# Substitutions in a minibinder against a bacterial SpoU-type methyltransferase

The target is a bacterial tRNA/rRNA methyltransferase SpoU type domain-containing protein.

Target sequence: MRETTFQVKSHDSPLSPEEFRKLPRHPIHVVLDNLRSAFNVGSIVRSADCARVQKVIFCGITAHPPNLKVIKTAMGAMDYVDWEYCPTTVQAVDKLKKEKVKVVGLEVTDASKPFDQVDYPSPIGLVVGNEALGISREVLEMTDEIVQIPMWGFKNSVNVAVAFGVVVFEVVRQYRDAGSLILDPCEKKNL

Starting binder sequence: SKLSPSEEFLVIVSATIVQFADKIVDIERELGGDEEKARRRAQEKLDEAAEDIRDYAKDVGIDLAPFVPIFIERLAERLAEKRAQ

In silico complex, binder last:
Amino acid sequence: MRETTFQVKSHDSPLSPEEFRKLPRHPIHVVLDNLRSAFNVGSIVRSADCARVQKVIFCGITAHPPNLKVIKTAMGAMDYVDWEYCPTTVQAVDKLKKEKVKVVGLEVTDASKPFDQVDYPSPIGLVVGNEALGISREVLEMTDEIVQIPMWGFKNSVNVAVAFGVVVFEVVRQYRDAGSLILDPCEKKNL
Amino acid sequence: SKLSPSEEFLVIVSATIVQFADKIVDIERELGGDEEKARRRAQEKLDEAAEDIRDYAKDVGIDLAPFVPIFIERLAERLAEKRAQ
Repeated sequence: MRETTFQVKSHDSPLSPEEFRKLPRHPIHVVLDNLRSAFNVGSIVRSADCARVQKVIFCGITAHPPNLKVIKTAMGAMDYVDWEYCPTTVQAVDKLKKEKVKVVGLEVTDASKPFDQVDYPSPIGLVVGNEALGISREVLEMTDEIVQIPMWGFKNSVNVAVAFGVVVFEVVRQYRDAGSLILDPCEKKNL
Repeated sequence: SKLSPSEEFLVIVSATIVQFADKIVDIERELGGDEEKARRRAQEKLDEAAEDIRDYAKDVGIDLAPFVPIFIERLAERLAEKRAQ
């Protein structure tokens, strides 16, 4: 029997916090539509940092700083993510649409398309919703596109933070493939 | 803003209640062929929505108790409006 020990890489970016915050961001606006769980919110923020998104917008009753559960679950990522609070998701989406941002809802509906068969032009807004109720109907009607992750199991969805991670990195993949966002050389120094 | 913390809380939660009520009715309509199941599922979603609002109140340090009658009335009104459509 072969014994293996895998050495897990345990260090963050080699950049100082100040150097990191000056990097250009992927033009992705993350909109959190009344999320229920501070743990899911914190997990989304961590993924948003990893994708170096433009901004995270906490809407309505969504837990946001200084909520300790969000800060703890984000594992320090709150310091590196640009964010704001907006009293309603409708206000947040309306502002993005006025700024000519394509707004994409992540939700399982009869109108949803597979997430990897949709074009994500720069810039985009990505909306995720309440874990129990999903994205509100009014907000869905304001979106330009609704996407889902195709499911092959008994459940029709995965955890919202997992779903966000899958979709946001597909957006980053498309940006990199199209050359619409030039990644700076500092990212290649994460050795 | 010139709103007190309690006034801001009322505005935010009232707007959220409208969104939750609308989604609850949409879910009920998906299950409308089974009245008992639809009613049971709607009650589950109402309970979850109430829990979300209680958690938000704790997060922002607002005593929910004075607001409960207002929110119950607002929720009932919105549910009635949407169910009539």

All structures and outcomes described here come from computation, and none is measured in an assay.

## Q19L+K45E

Versus the starting design, which serves as the parent, Q19L+K45E is predicted to bind worse. In the parent, Q19 on helix 1 hydrogen-bonds to target N34 and rests against target S136, while K45 on helix 2 bonds to the backbone of target A132 and touches target L133. Neither new side chain can donate a hydrogen bond, which may explain the loss. The variant cannot be placed reliably, however, and the two effects are not separable. The parent is kept.

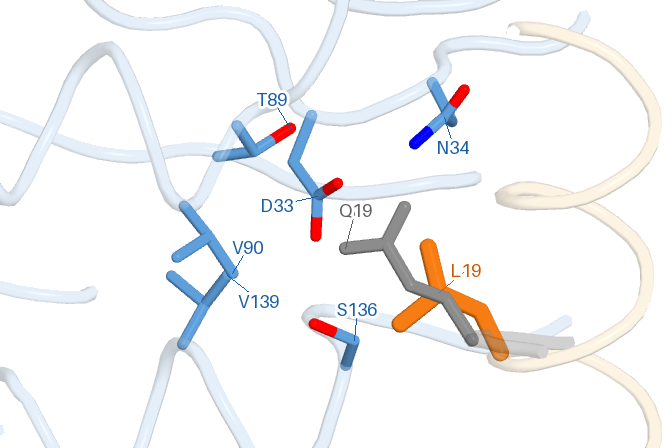
Q19L laid onto the parent's pose near target D33, N34 and S136, with the old side chain gray, the new one orange and target residues blue. The close-ups each come from a single predicted structure, whose polar contacts are dashed; only those that persist from model to model count as bonds in the text.

## I12T+T16F

I12T+T16F is a large gain for predicted binding. On binder helix 1, I12 lies against target G60, Y85 and P87. Its replacement, T12, contacts target G60 and I61 and hydrogen-bonds to target Y85 and the P87 backbone. One turn along, F16 gives up the threonine's hydrogen bond to target N34 but spans target N34, I61 and L133.

Elsewhere, binder E8 and A15 reach target P87 and T88, respectively, and binder Q19 bonds to target D33, while binder F20, K23 and D26 shed some contact. The ring probably fills a partly hydrophobic space between target loops, although credit belongs to the pair. This design becomes the parent.

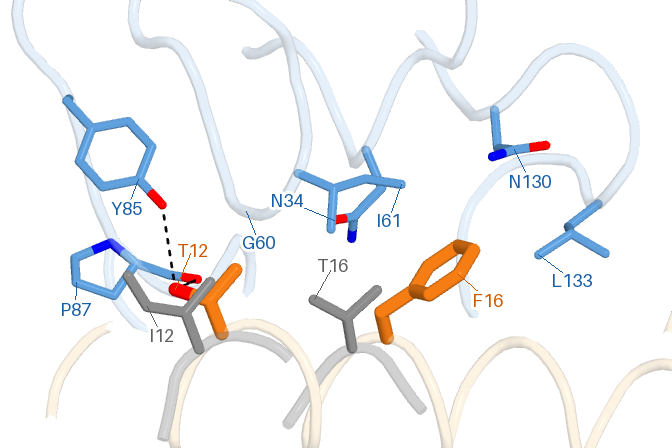
I12T and T16F with target N34, G60, I61, Y85, P87 and L133.

## Y56L

Variant Y56L, modelled against the target, shows a large loss in affinity. Y56, on binder helix 2, leans on target I61 and hydrogen-bonds to target Y85. Leucine keeps the former contact but cannot form the bond, and binder Q19 also loses its bond to target D33. Hydrophobic contact alone appears insufficient here, and Y56 is retained.

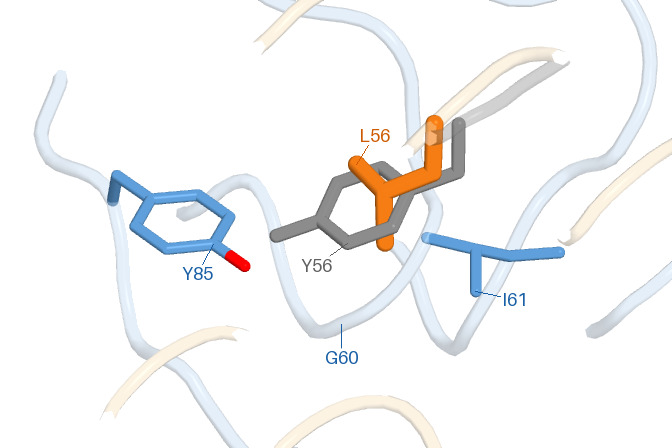
Y56L with target G60, I61 and Y85.

## D59N

For predicted binding to the target, D59N is about neutral. Aspartate and asparagine at this binder helix 2 position both hydrogen-bond to N67 in a target loop, suggesting that the negative charge is dispensable. The substitution is not carried forward.

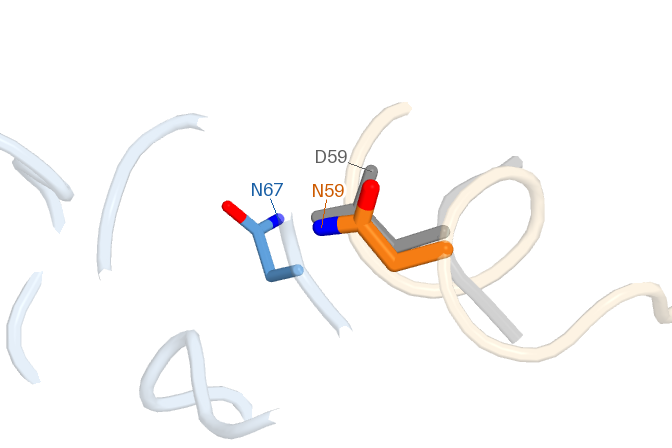
D59N with target N67.

## D59L

Against the target, the D59L form is predicted to perform worse than the parent. Leucine still touches target N67 but cannot hydrogen-bond to it. Together with D59N, this suggests that the target amide prefers a polar partner, charged or not. The parent keeps D59.

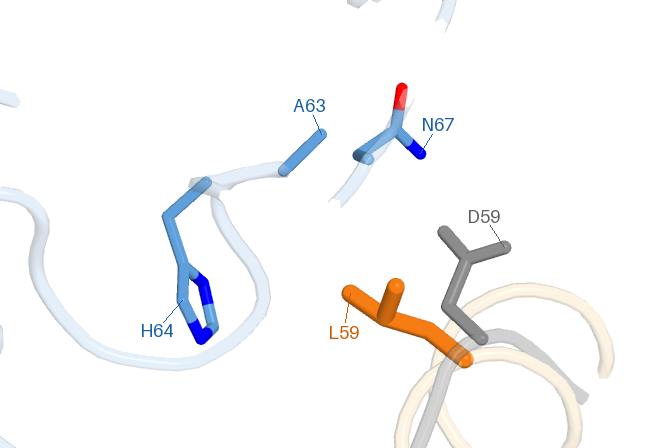
D59L with target A63, H64 and N67.

## D52N

Versus the parent, D52N is expected to bind worse. D52, on binder helix 2, forms a salt bridge with target R36. Asparagine stays against that arginine and bonds to target N130, but lacks the charge. Binder D55 takes up a bridge to target R36, while binder E48 shifts from it to target A132, and binder E8 and T12 lose their contacts with target P87. The replacement bridge apparently does not offset these losses, and D52 stays.

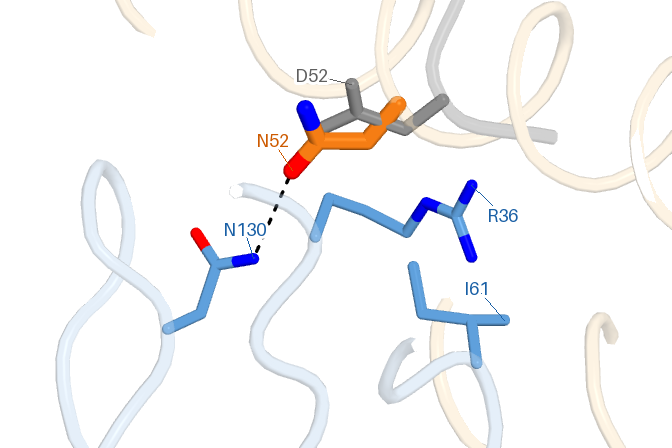
D52N with target R36, I61 and N130.

## F16A

F16A is a large loss for computed binding. Alanine removes the binder ring that covers target N34, I61 and L133. No dependable pose emerges for the variant, so an unfilled space at the interface is only an inference from the parent's structure. The result does isolate the importance of binder F16, which is kept.

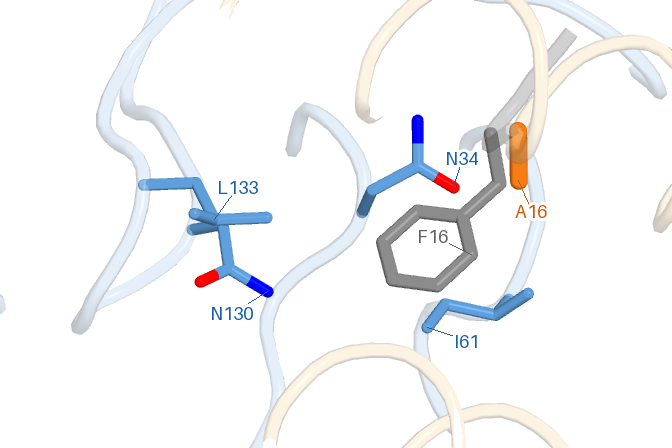
F16A with target N34, I61, N130 and L133.

## E48D+D52Y

Variant E48D+D52Y, evaluated against the target, shows a steep drop in predicted affinity. Both parent residues contact target R36 from helix 2. The shorter D48 leaves it and only grazes target A132. Binder Y52 lies against target R36, I61 and N130 without a salt bridge, and binder Q19 loses its bond to target D33. Broader contact seems a poor exchange for charge pairing, though either substitution may contribute. Neither is adopted.

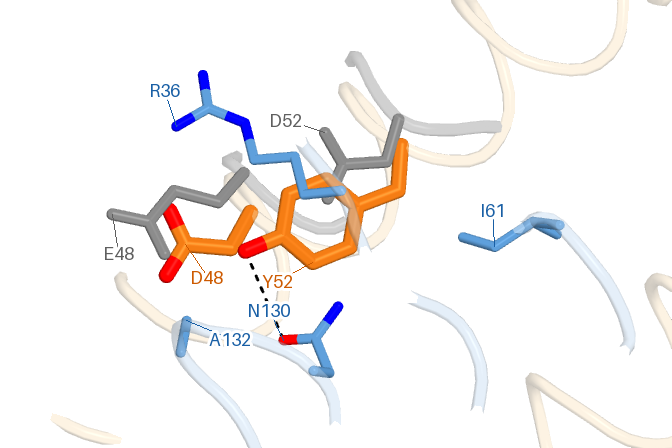
E48D and D52Y with target R36, I61, N130 and A132.

## E48Q+D52P

For modelled binding to the target, E48Q+D52P is strongly detrimental. It neutralizes both binder acids that contact target R36, and proline may also distort helix 2 because it lacks a backbone amide hydrogen. The variant's placement is too uncertain to reveal new contacts or to distinguish these explanations. The parent is unchanged.

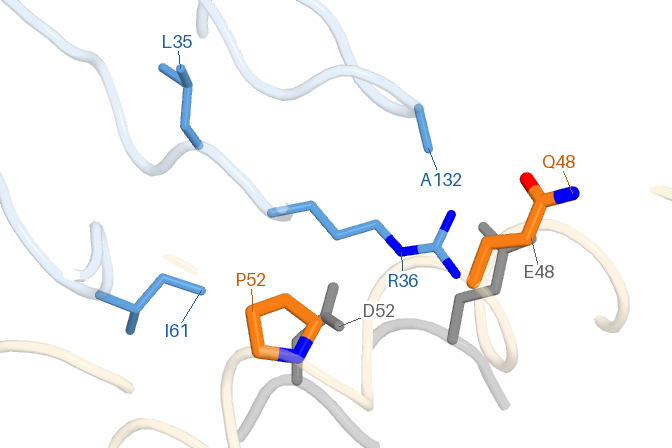
E48Q and D52P with target L35, R36, I61 and A132.

## Q19E+Y56H

Against the target, the Q19E+Y56H form is computed to perform worse than the parent. Binder Q19 hydrogen-bonds to target D33, N34 and the G134 backbone. Glutamate loses these bonds and brings a negative charge close to target D33. Binder H56 still meets target I61 but makes no bond to target Y85, and binder T12 loses contact with target I61. Repulsion and lost hydrogen bonds are both plausible causes, and neither substitution is kept.

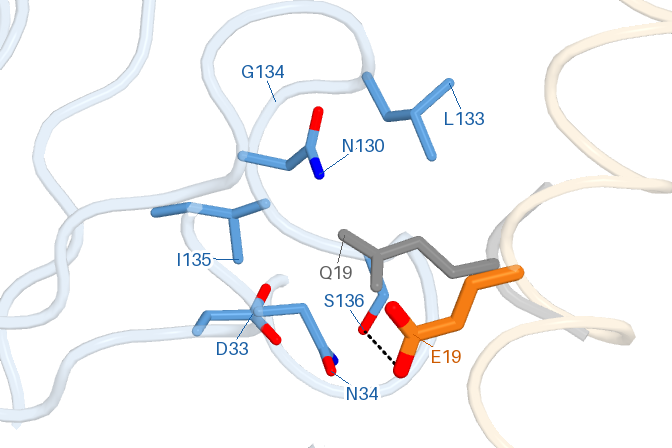
Q19E with target D33, N34, L133, G134 and S136.

## K82R

Versus the parent, K82R is predicted to bind better. On binder helix 3, either side chain sits near the like charge of R137 in a target helix, but arginine also makes direct contact with it. Binder D22 gains contact with target R137, while binder D26 loses its salt bridge to it. Flat guanidinium groups can associate despite their charge, especially near acids, though these mixed changes only partly explain the gain. This design becomes the parent.

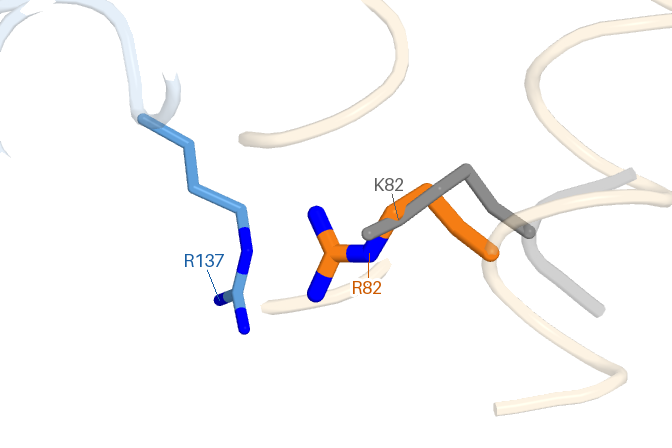
K82R with target R137.

## E8P+D52N

E8P+D52N is a large loss for predicted binding. E8, on binder helix 1, rests on target P87, whereas proline makes no consistent target contact and may disturb the helix. Binder N52 touches target R36 and I61 without a salt bridge, and binder Q19 loses its bond to target D33. D52N alone is unfavorable on the earlier parent, so E8P may add to that cost, but its share is not isolated. The parent is retained.

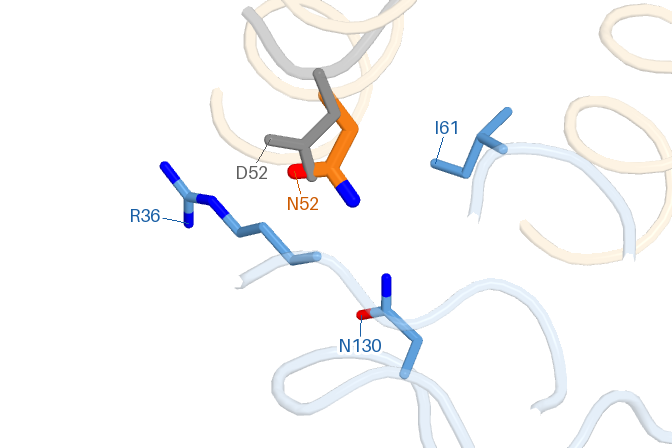
D52N with target R36, I61 and N130.

## F20L

Variant F20L, modelled against the target, shows a gain in affinity. At this binder helix 1 position, both side chains lie against target L133, and with leucine present binder K45 also contacts that residue. The smaller side chain may let its neighbors settle more closely, although the similar contacts leave the cause uncertain. F20L is carried forward into the parent.

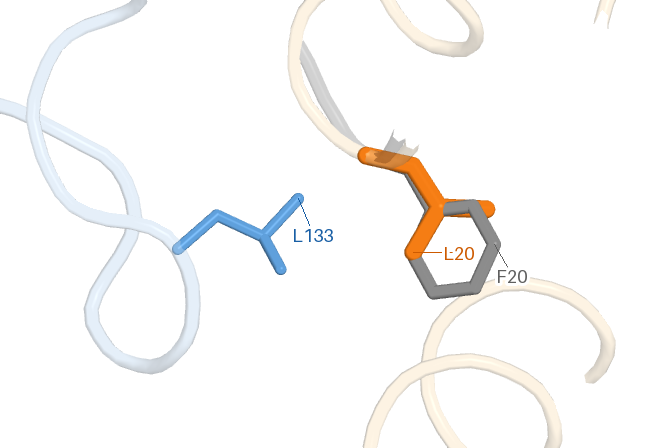
F20L with target L133.

## Y56E

For expected binding to the target, Y56E is detrimental. Glutamate still reaches target I61, but brings a charge near this hydrophobic residue and forms no bond to target Y85. Leucine and histidine also miss that bond, suggesting that tyrosine's reach and hydroxyl suit the site. The parent keeps Y56.

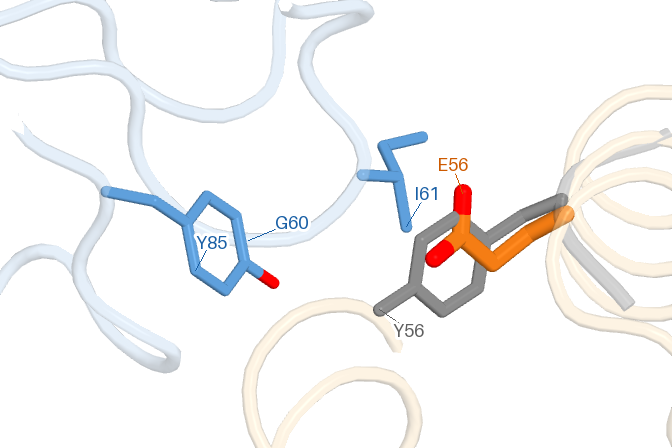
Y56E with target G60, I61 and Y85.

## E8H+F16V

Against the target, the E8H+F16V form is predicted to perform far worse than the parent. Binder H8 only brushes target P87, and binder V16 touches target N34 and I61 but falls short of L133. Binder D22, K45 and Y56 also lose their links to target R137, L133 and Y85, respectively. As with F16A, reduced bulk is a likely cause, although E8H may contribute. Neither substitution is adopted.

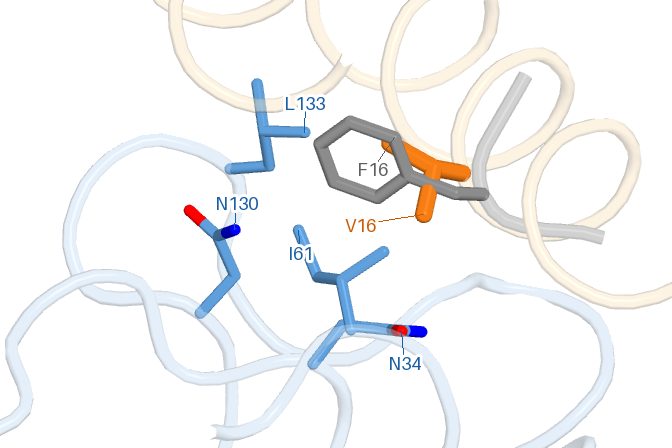
F16V with target N34, I61, N130 and L133.

## I12T+T16F+F20L+K82R

The best design in the series carries I12T+T16F+F20L+K82R. It is predicted to bind far better than the start, and its interface is modelled with confidence.

Final binder sequence: SKLSPSEEFLVTVSAFIVQLADKIVDIERELGGDEEKARRRAQEKLDEAAEDIRDYAKDVGIDLAPFVPIFIERLAERLAERRAQ

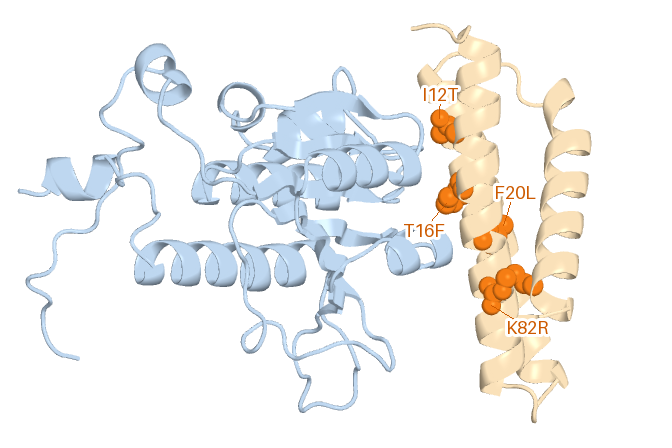
The whole final complex, with the target pale blue, the binder pale orange and side chains that differ from the start as orange spheres.

The predictions favor a binder whose first two helices cover hydrophobic target residues I61 and L133 while pairing with the polar loop residues around them. On helix 1, this means a large ring at position 16, accompanied by threonine at 12, and leucine over phenylalanine at 20. Binder Q19 supplies a neutral amide for target D33, N34 and the G134 backbone, while binder E8 rests on target P87.

On helix 2, the predictions favor aspartate at 52 opposite target R36, with binder E48 alongside, and tyrosine at 56 linking target I61 and Y85. Binder K45 bonds to the backbone of target A132, although it, like binder E8, Q19 and E48, is varied only in pairs. A polar residue is preferred to leucine at binder position 59, even though its bond to target N67 is not among the final contacts. On helix 3, arginine is favored over lysine at 82, beside target R137.

The binder changes to avoid, on these predictions, are shrinking F16, removing the charge of D52 and losing the hydrogen bond of Y56. Paired substitutions also argue, less directly, against an acid next to target D33 and against proline within the interface helices.